Nanobody mutations against a bacterial 1,4-alpha-glucan branching enzyme

The surface that this nanobody covered on a bacterial 1,4-alpha-glucan branching enzyme consisted of several strands and their neighbouring loops, with charged side chains lying among hydrophobic ones. The target sequence may represent just one domain of the enzyme.

Target sequence: MSETQSTRDHETIRAWAEERDGRPAKIETSGEGGILRIDFRDPDDRMTVIEWEEFFEIFDESDLDFLYQEKTEDGGTSRFNKFVSAS

Starting nanobody: QVQLVESGGGLVQTGDSLRLSCAASGRTSLLALMGWFRQAPGKERELVAAIRWGSGRTYYADFAKGRFTISRDNAKNMLYLRMSSLKPEDTAVYYCAADDDPNTLDRAQFYDYWGQGTQVTVSS

All structures and mutation effects were inferred by computation rather than measured. Residues were numbered sequentially along each chain, not by an antibody scheme. Each trial was compared with the working design, the best one up to that point.

Trial 1 put isoleucine in place of Leu31 in the binder's CDR1, and the outcome was a predicted gain in binding. Neither residue made lasting contact with the target, so the contacts did not explain the gain. Ile31 entered the working design.

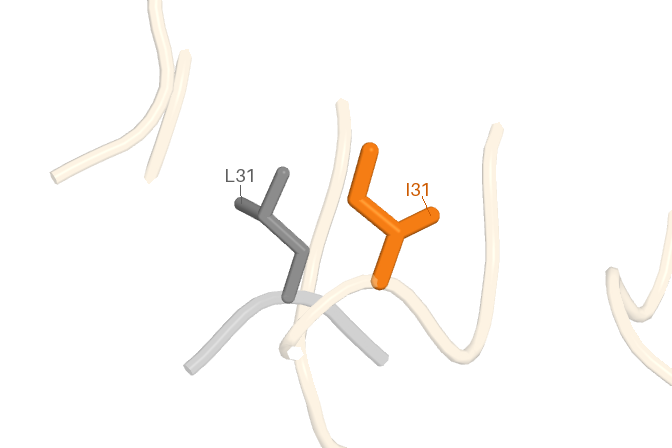
Isoleucine (orange) in place of the binder's Leu31 (gray), with no target residue (blue in close-ups) near enough to draw. The close-ups each come from a single predicted structure, whose polar contacts are dashed; the discussion ignores those that don't recur across predictions.

Trial 2 combined isoleucine in place of Asp100, tyrosine in place of Asn103 and serine in place of Thr104, all in CDR3, and in the model the set seemed favorable to binding. Position 100 gave up a salt bridge to the target's Arg37 and backbone hydrogen bonds to its Arg37 and Arg46. Position 103 lost a hydrogen bond to the backbone of the target's Ile38 but now laid an aromatic ring against its Phe40, and position 104 lost a hydrogen bond to its Lys82. The nanobody shifted, so that its backbone at Ser29 and Ile31 hydrogen-bonded to the target's Arg46 and its Pro102 rested on the target's Arg37. The new arrangement may have outweighed the losses, though no single mutation could be credited. All three were kept.

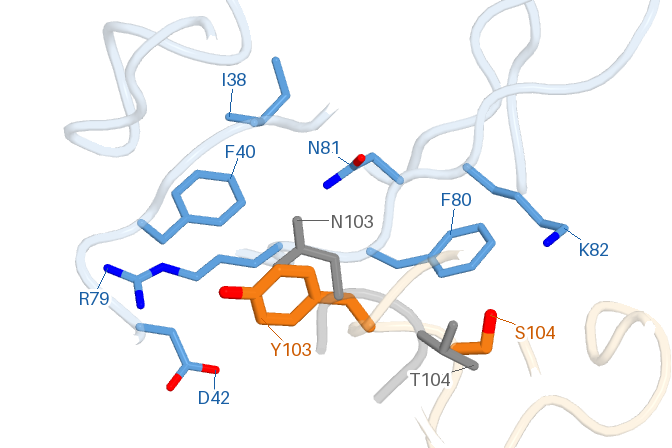
Tyrosine in place of Asn103 and serine in place of Thr104, with target residues including Ile38, Phe40, Phe80 and Lys82.

In trial 3, glycine in place of Ser104 was predicted to be severely detrimental to binding. The serine had only grazed the target's Phe80 and Lys82, yet the variant could not be placed reliably on the target. Glycine may have left CDR3 too flexible, and Ser104 stayed.

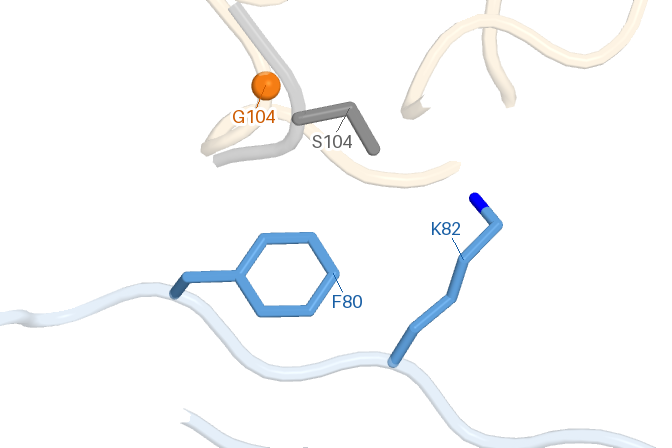
Glycine in place of Ser104, beside the target's Phe80 and Lys82.

Trial 4, with histidine in place of Arg52 in CDR2, left the working design the better predicted binder by far. The arginine had formed a salt bridge with the target's Asp42, whereas histidine, shorter and mostly uncharged, held no consistent contact. A new salt bridge from the binder's Asp101 to the target's Arg37 apparently could not compensate, and Arg52 was retained.

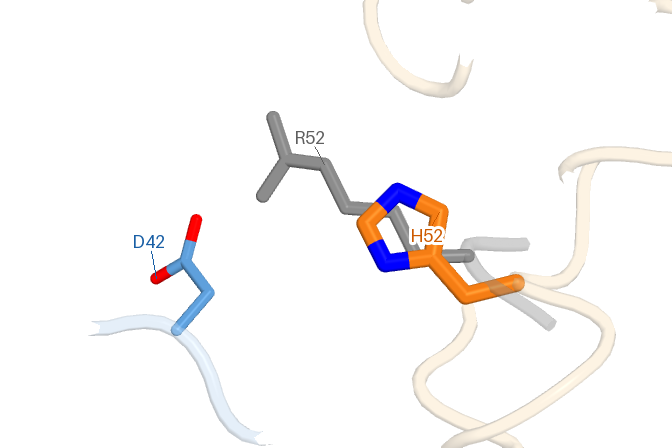
Histidine in place of Arg52, with the target's Asp42.

Trial 5 put leucine in place of Arg27 and valine in place of Ala32, both in CDR1, and modelled binding moved sharply downward. Arg27 had lightly touched the target's Glu32, and Ala32 its Arg37 and Arg46. No dependable complex emerged, and those faint contacts did not reveal which mutation mattered. Both were dropped.

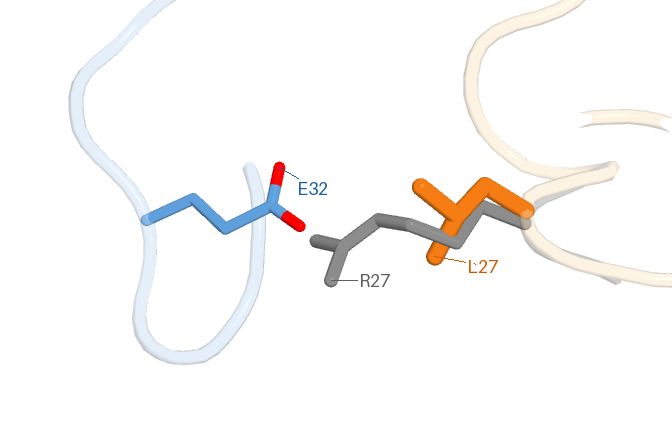
Leucine in place of Arg27, overlaid on the earlier design's pose, with the target's Glu32.

Trial 6 brought valine in place of Ala32, valine in place of Ile100 and lysine in place of Tyr103, and the outcome was a large predicted loss of binding. The variant's position on the target was uncertain. Trading the ring that lay on the target's Phe40 for a positive charge, near a surface rich in arginine, was one possible cause, but either valine could have contributed. None was kept.

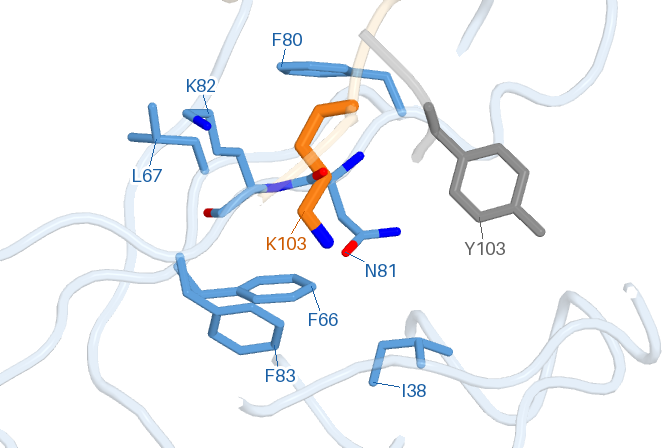
Lysine in place of Tyr103, overlaid on the earlier pose, with target residues including Ile38, Phe80, Asn81 and Lys82.

In trial 7, glutamate in place of Asp99 in CDR3 seemed strongly unfavorable to predicted binding. The aspartate had formed a salt bridge with the target's Lys82. Glutamate preserved the charge but yielded no trustworthy complex, suggesting that side-chain length mattered too. Asp99 remained.

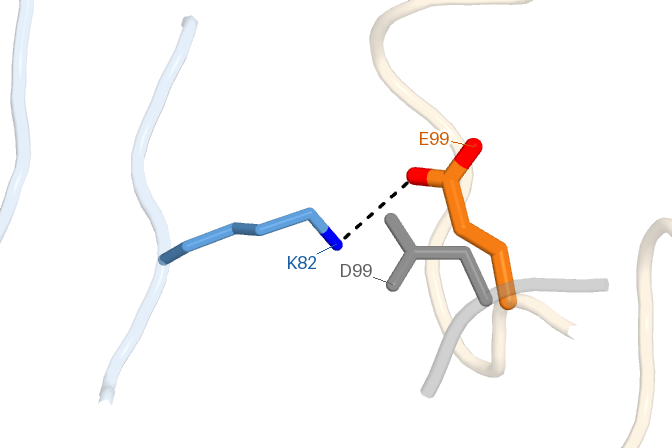
Glutamate in place of Asp99, with the target's Lys82.

In trial 8, proline in place of Ile100 was computed to be highly detrimental. The isoleucine had merely brushed the target's Arg37 and Lys82, but the variant found no convincing fit. Proline restricts the backbone and lacks an amide hydrogen, so it may have distorted CDR3. It was discarded.

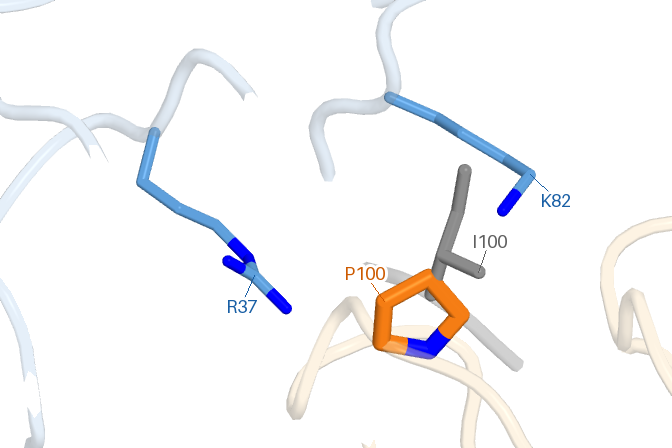
Proline in place of Ile100, with the target's Arg37 and Lys82.

Trial 9, with tryptophan in place of Ile100 and serine in place of Asp101, left the working design ahead in predicted binding. Trp100 leaned on the target's Ile35 and made a backbone hydrogen bond to its Arg37. Ser101 stayed against the target's Lys82 and hydrogen-bonded to the backbone of its Asn81, but the salt bridge to that lysine was gone. The lost charge pair may have outweighed the added contacts, although the tryptophan's bulk could also have hurt. Neither mutation was adopted.

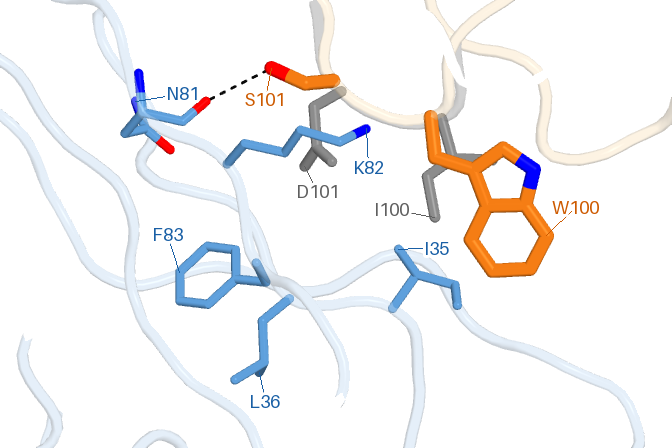
Tryptophan in place of Ile100 and serine in place of Asp101, with target residues including Ile35, Asn81 and Lys82.

Trial 10 put leucine in place of Ala32, threonine in place of Tyr103 and tyrosine in place of Phe110, and computed binding fell steeply. Tyr103 had rested on the target's Phe40, and Phe110, also in CDR3, on its Leu67, Phe80 and Lys82. With three changes and no reliable structure, the cause was unresolved, and the working design stood.

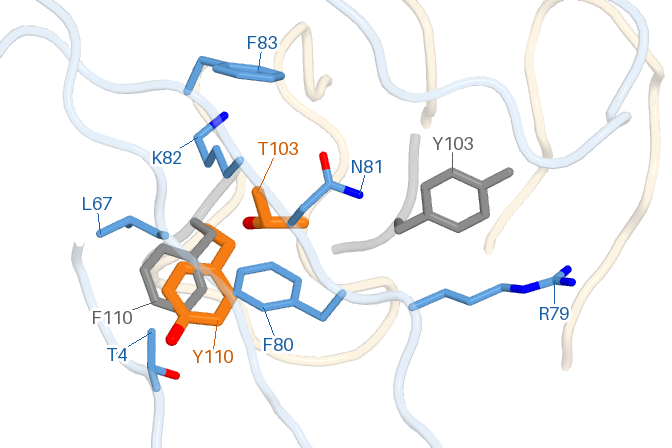
Threonine in place of Tyr103 and tyrosine in place of Phe110, overlaid on the earlier pose, with target residues including Thr4, Leu67, Arg79 and Phe80.

Trial 11 put isoleucine in place of Arg107 in CDR3, and the result was a predicted loss of binding. Both side chains lay against the target's Phe80, but only arginine hydrogen-bonded to its Gln69. Hydrophobic contact alone appeared insufficient, and Arg107 stayed.

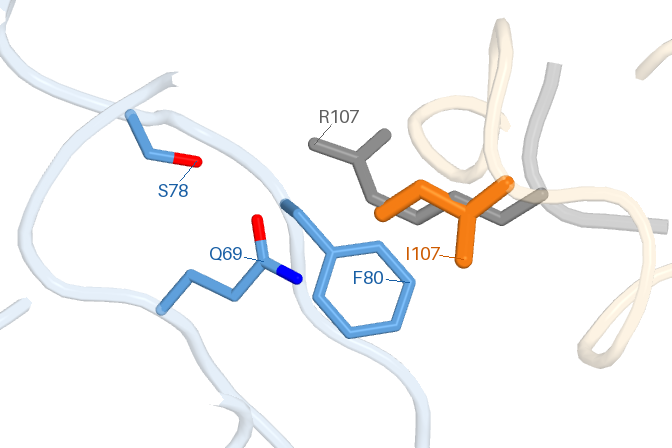
Isoleucine in place of Arg107, with the target's Gln69, Ser78 and Phe80.

In trial 12, tyrosine in place of Phe110, this time alone, seemed favorable to modelled binding. The residue kept its contacts with the target's Leu67, Phe80 and Lys82, including a backbone hydrogen bond to the lysine, and added a hydrogen bond to the target's Thr4. The hydroxyl probably supplied the gain without disturbing the ring's fit. Tyr110 was carried forward.

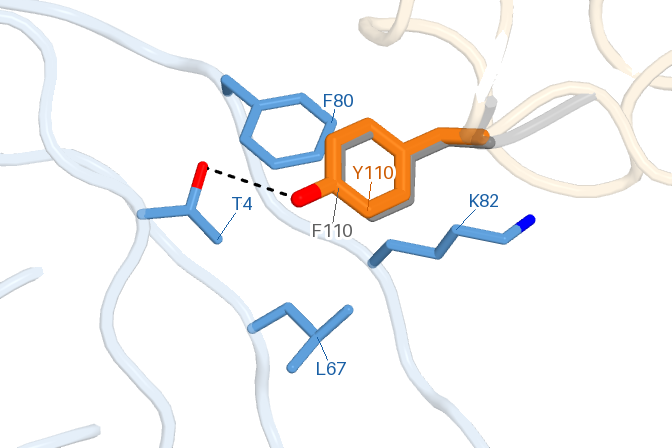
Tyrosine in place of Phe110, with the target's Thr4, Leu67, Phe80 and Lys82.

In trial 13, glutamate in place of Asp101, aspartate in place of Ser104 and arginine in place of Tyr110 were together predicted to be very detrimental. No credible complex was obtained. The set lengthened an acidic partner of the target's Lys82, put a charge near its Phe80 and removed the ring covering its Leu67, any of which could have done harm. All were rejected.

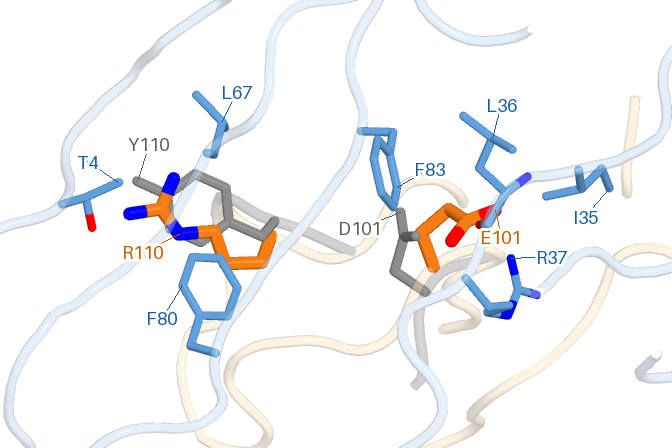
Glutamate in place of Asp101 and arginine in place of Tyr110, overlaid on the earlier pose, with target residues including Thr4, Arg37, Leu67 and Phe80.

Trial 14, with phenylalanine in place of Arg52 and asparagine in place of Tyr110, left the working design much the stronger predicted binder. The variant had no well-defined placement. Phenylalanine could not form a salt bridge with the target's Asp42, and asparagine was probably too small and polar to cover its Leu67 and Phe80. The effects could not be separated, and neither mutation was kept.

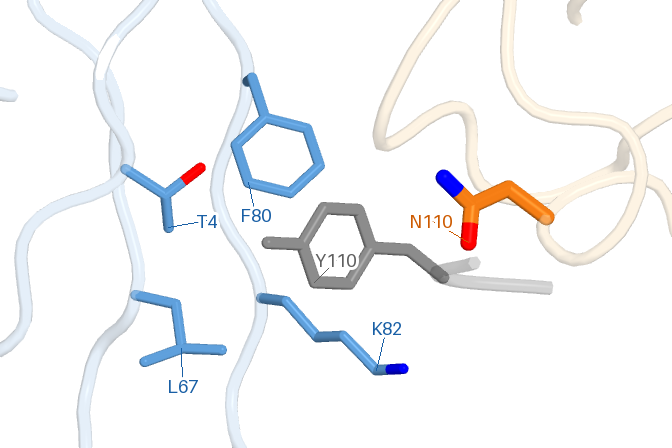
Asparagine in place of Tyr110, with the target's Thr4, Leu67, Phe80 and Lys82.

Trial 15 put leucine in place of Ile100 and arginine in place of Tyr110, and predicted binding moved far downward. As in the other variants lacking a ring at binder position 110, the complex could not be modelled with confidence. That pattern suggested the ring mattered, though the leucine may have shared the blame. Both mutations were set aside.

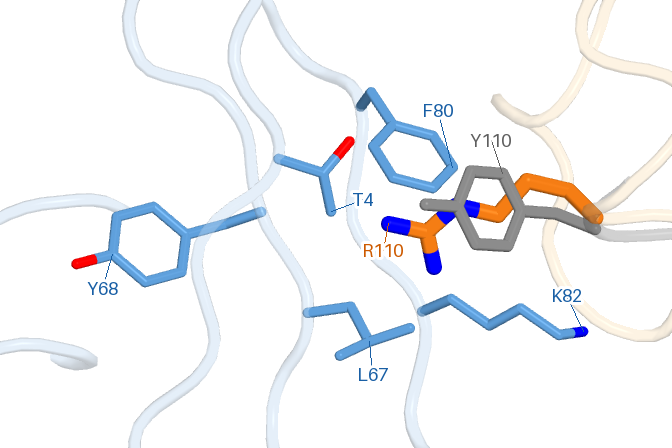
Arginine in place of Tyr110, overlaid on the earlier pose, with target residues including Thr4, Leu67, Phe80 and Lys82.

Trial 16 restored leucine in place of Ile31 and threonine in place of Ser104, and the outcome was no real change in predicted binding. Position 31 still hydrogen-bonded to the target's Arg46 through its backbone, which either residue could provide. Thr104 sat more fully on the target's Phe80, and the binder's Arg107 settled against the target's Gln69, without evident net benefit. The working design kept Ile31 and Ser104.

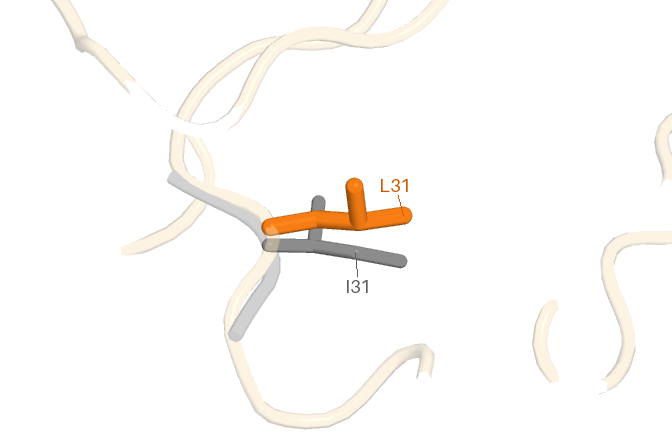
Leucine in place of Ile31, with no target residue near enough to draw.

Trial 17 paired glycine in place of Ala32 in CDR1 with serine in place of Arg57 in CDR2, and in the model the pair appeared favorable to binding. Gly32, like the alanine, only skimmed the target's Arg37 and Arg46, while Ser57 just reached its Asp42, where Arg57 had held no lasting contact. These light contacts explained little, though the smaller residues may have eased the fit. Both joined the working design, with neither credited alone.

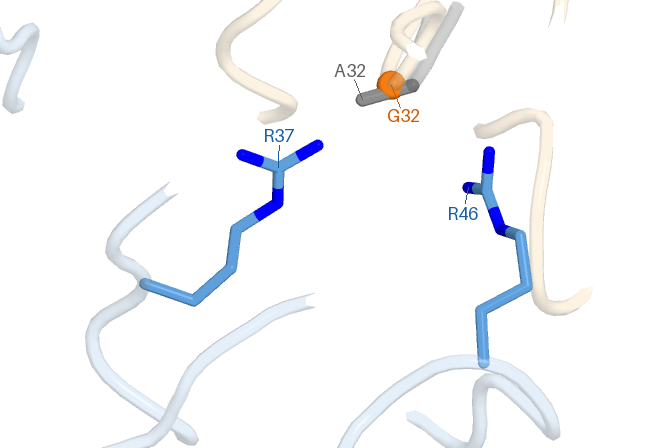
Glycine in place of Ala32, with the target's Arg37 and Arg46.

In trial 18, isoleucine in place of Arg107, repeated on the updated working design, was predicted to be strongly detrimental. Contact with the target's Phe80 survived, but the hydrogen bond and the packing against its Gln69 both disappeared. The arginine's now fuller contact with that glutamine may explain why the loss exceeded that of trial 11. Arg107 was retained.

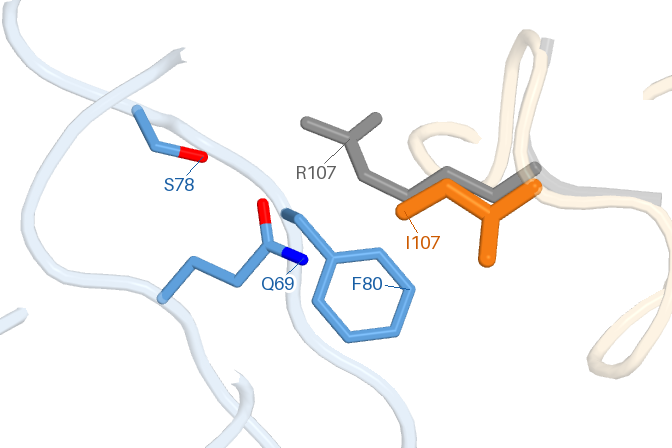
Isoleucine in place of Arg107, beside the target's Gln69, Ser78 and Phe80.

The best design overall came from trial 17 and was predicted to bind far better than the starting nanobody, with a confidently modelled interface. It differed from the start by Ile31, Gly32, Ser57, Ile100, Tyr103, Ser104 and Tyr110.

Final nanobody: QVQLVESGGGLVQTGDSLRLSCAASGRTSLIGLMGWFRQAPGKERELVAAIRWGSGSTYYADFAKGRFTISRDNAKNMLYLRMSSLKPEDTAVYYCAADIDPYSLDRAQYYDYWGQGTQVTVSS

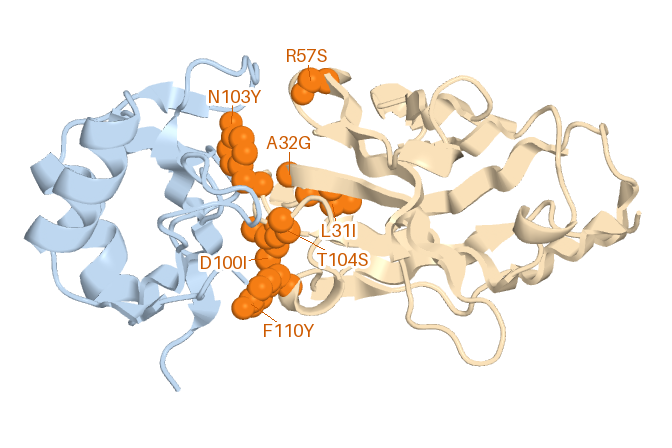
The whole final complex, with the target in pale blue, the binder in pale orange and the side chains that differ from the start as orange spheres.

The predictions favored a binder whose CDR3 surrounded the target's Lys82 with acidic side chains (Asp99, Asp101 and Asp112) and covered the nearby hydrophobic surface. Binder position 110 did best with tyrosine, whose ring lay on the target's Leu67, Phe80 and Lys82 while its hydroxyl could reach Thr4. Arginine was preferred at binder position 107, against the target's Gln69 and Phe80, and at position 52, opposite its Asp42. The binder's aromatic Tyr103 met the target's Phe40 and Arg79, its hydrophobic Ile100 met the target's Ile35, and its CDR1 backbone held the target's Arg46.

The predictions disfavored glutamate at binder position 99, proline at 100, glycine at 104, histidine at 52 and isoleucine at 107. On the weaker evidence of combined mutations, they also favored keeping positions 32 and 57 small, an aspartate at 101, and aromatic rings at 103 and 110.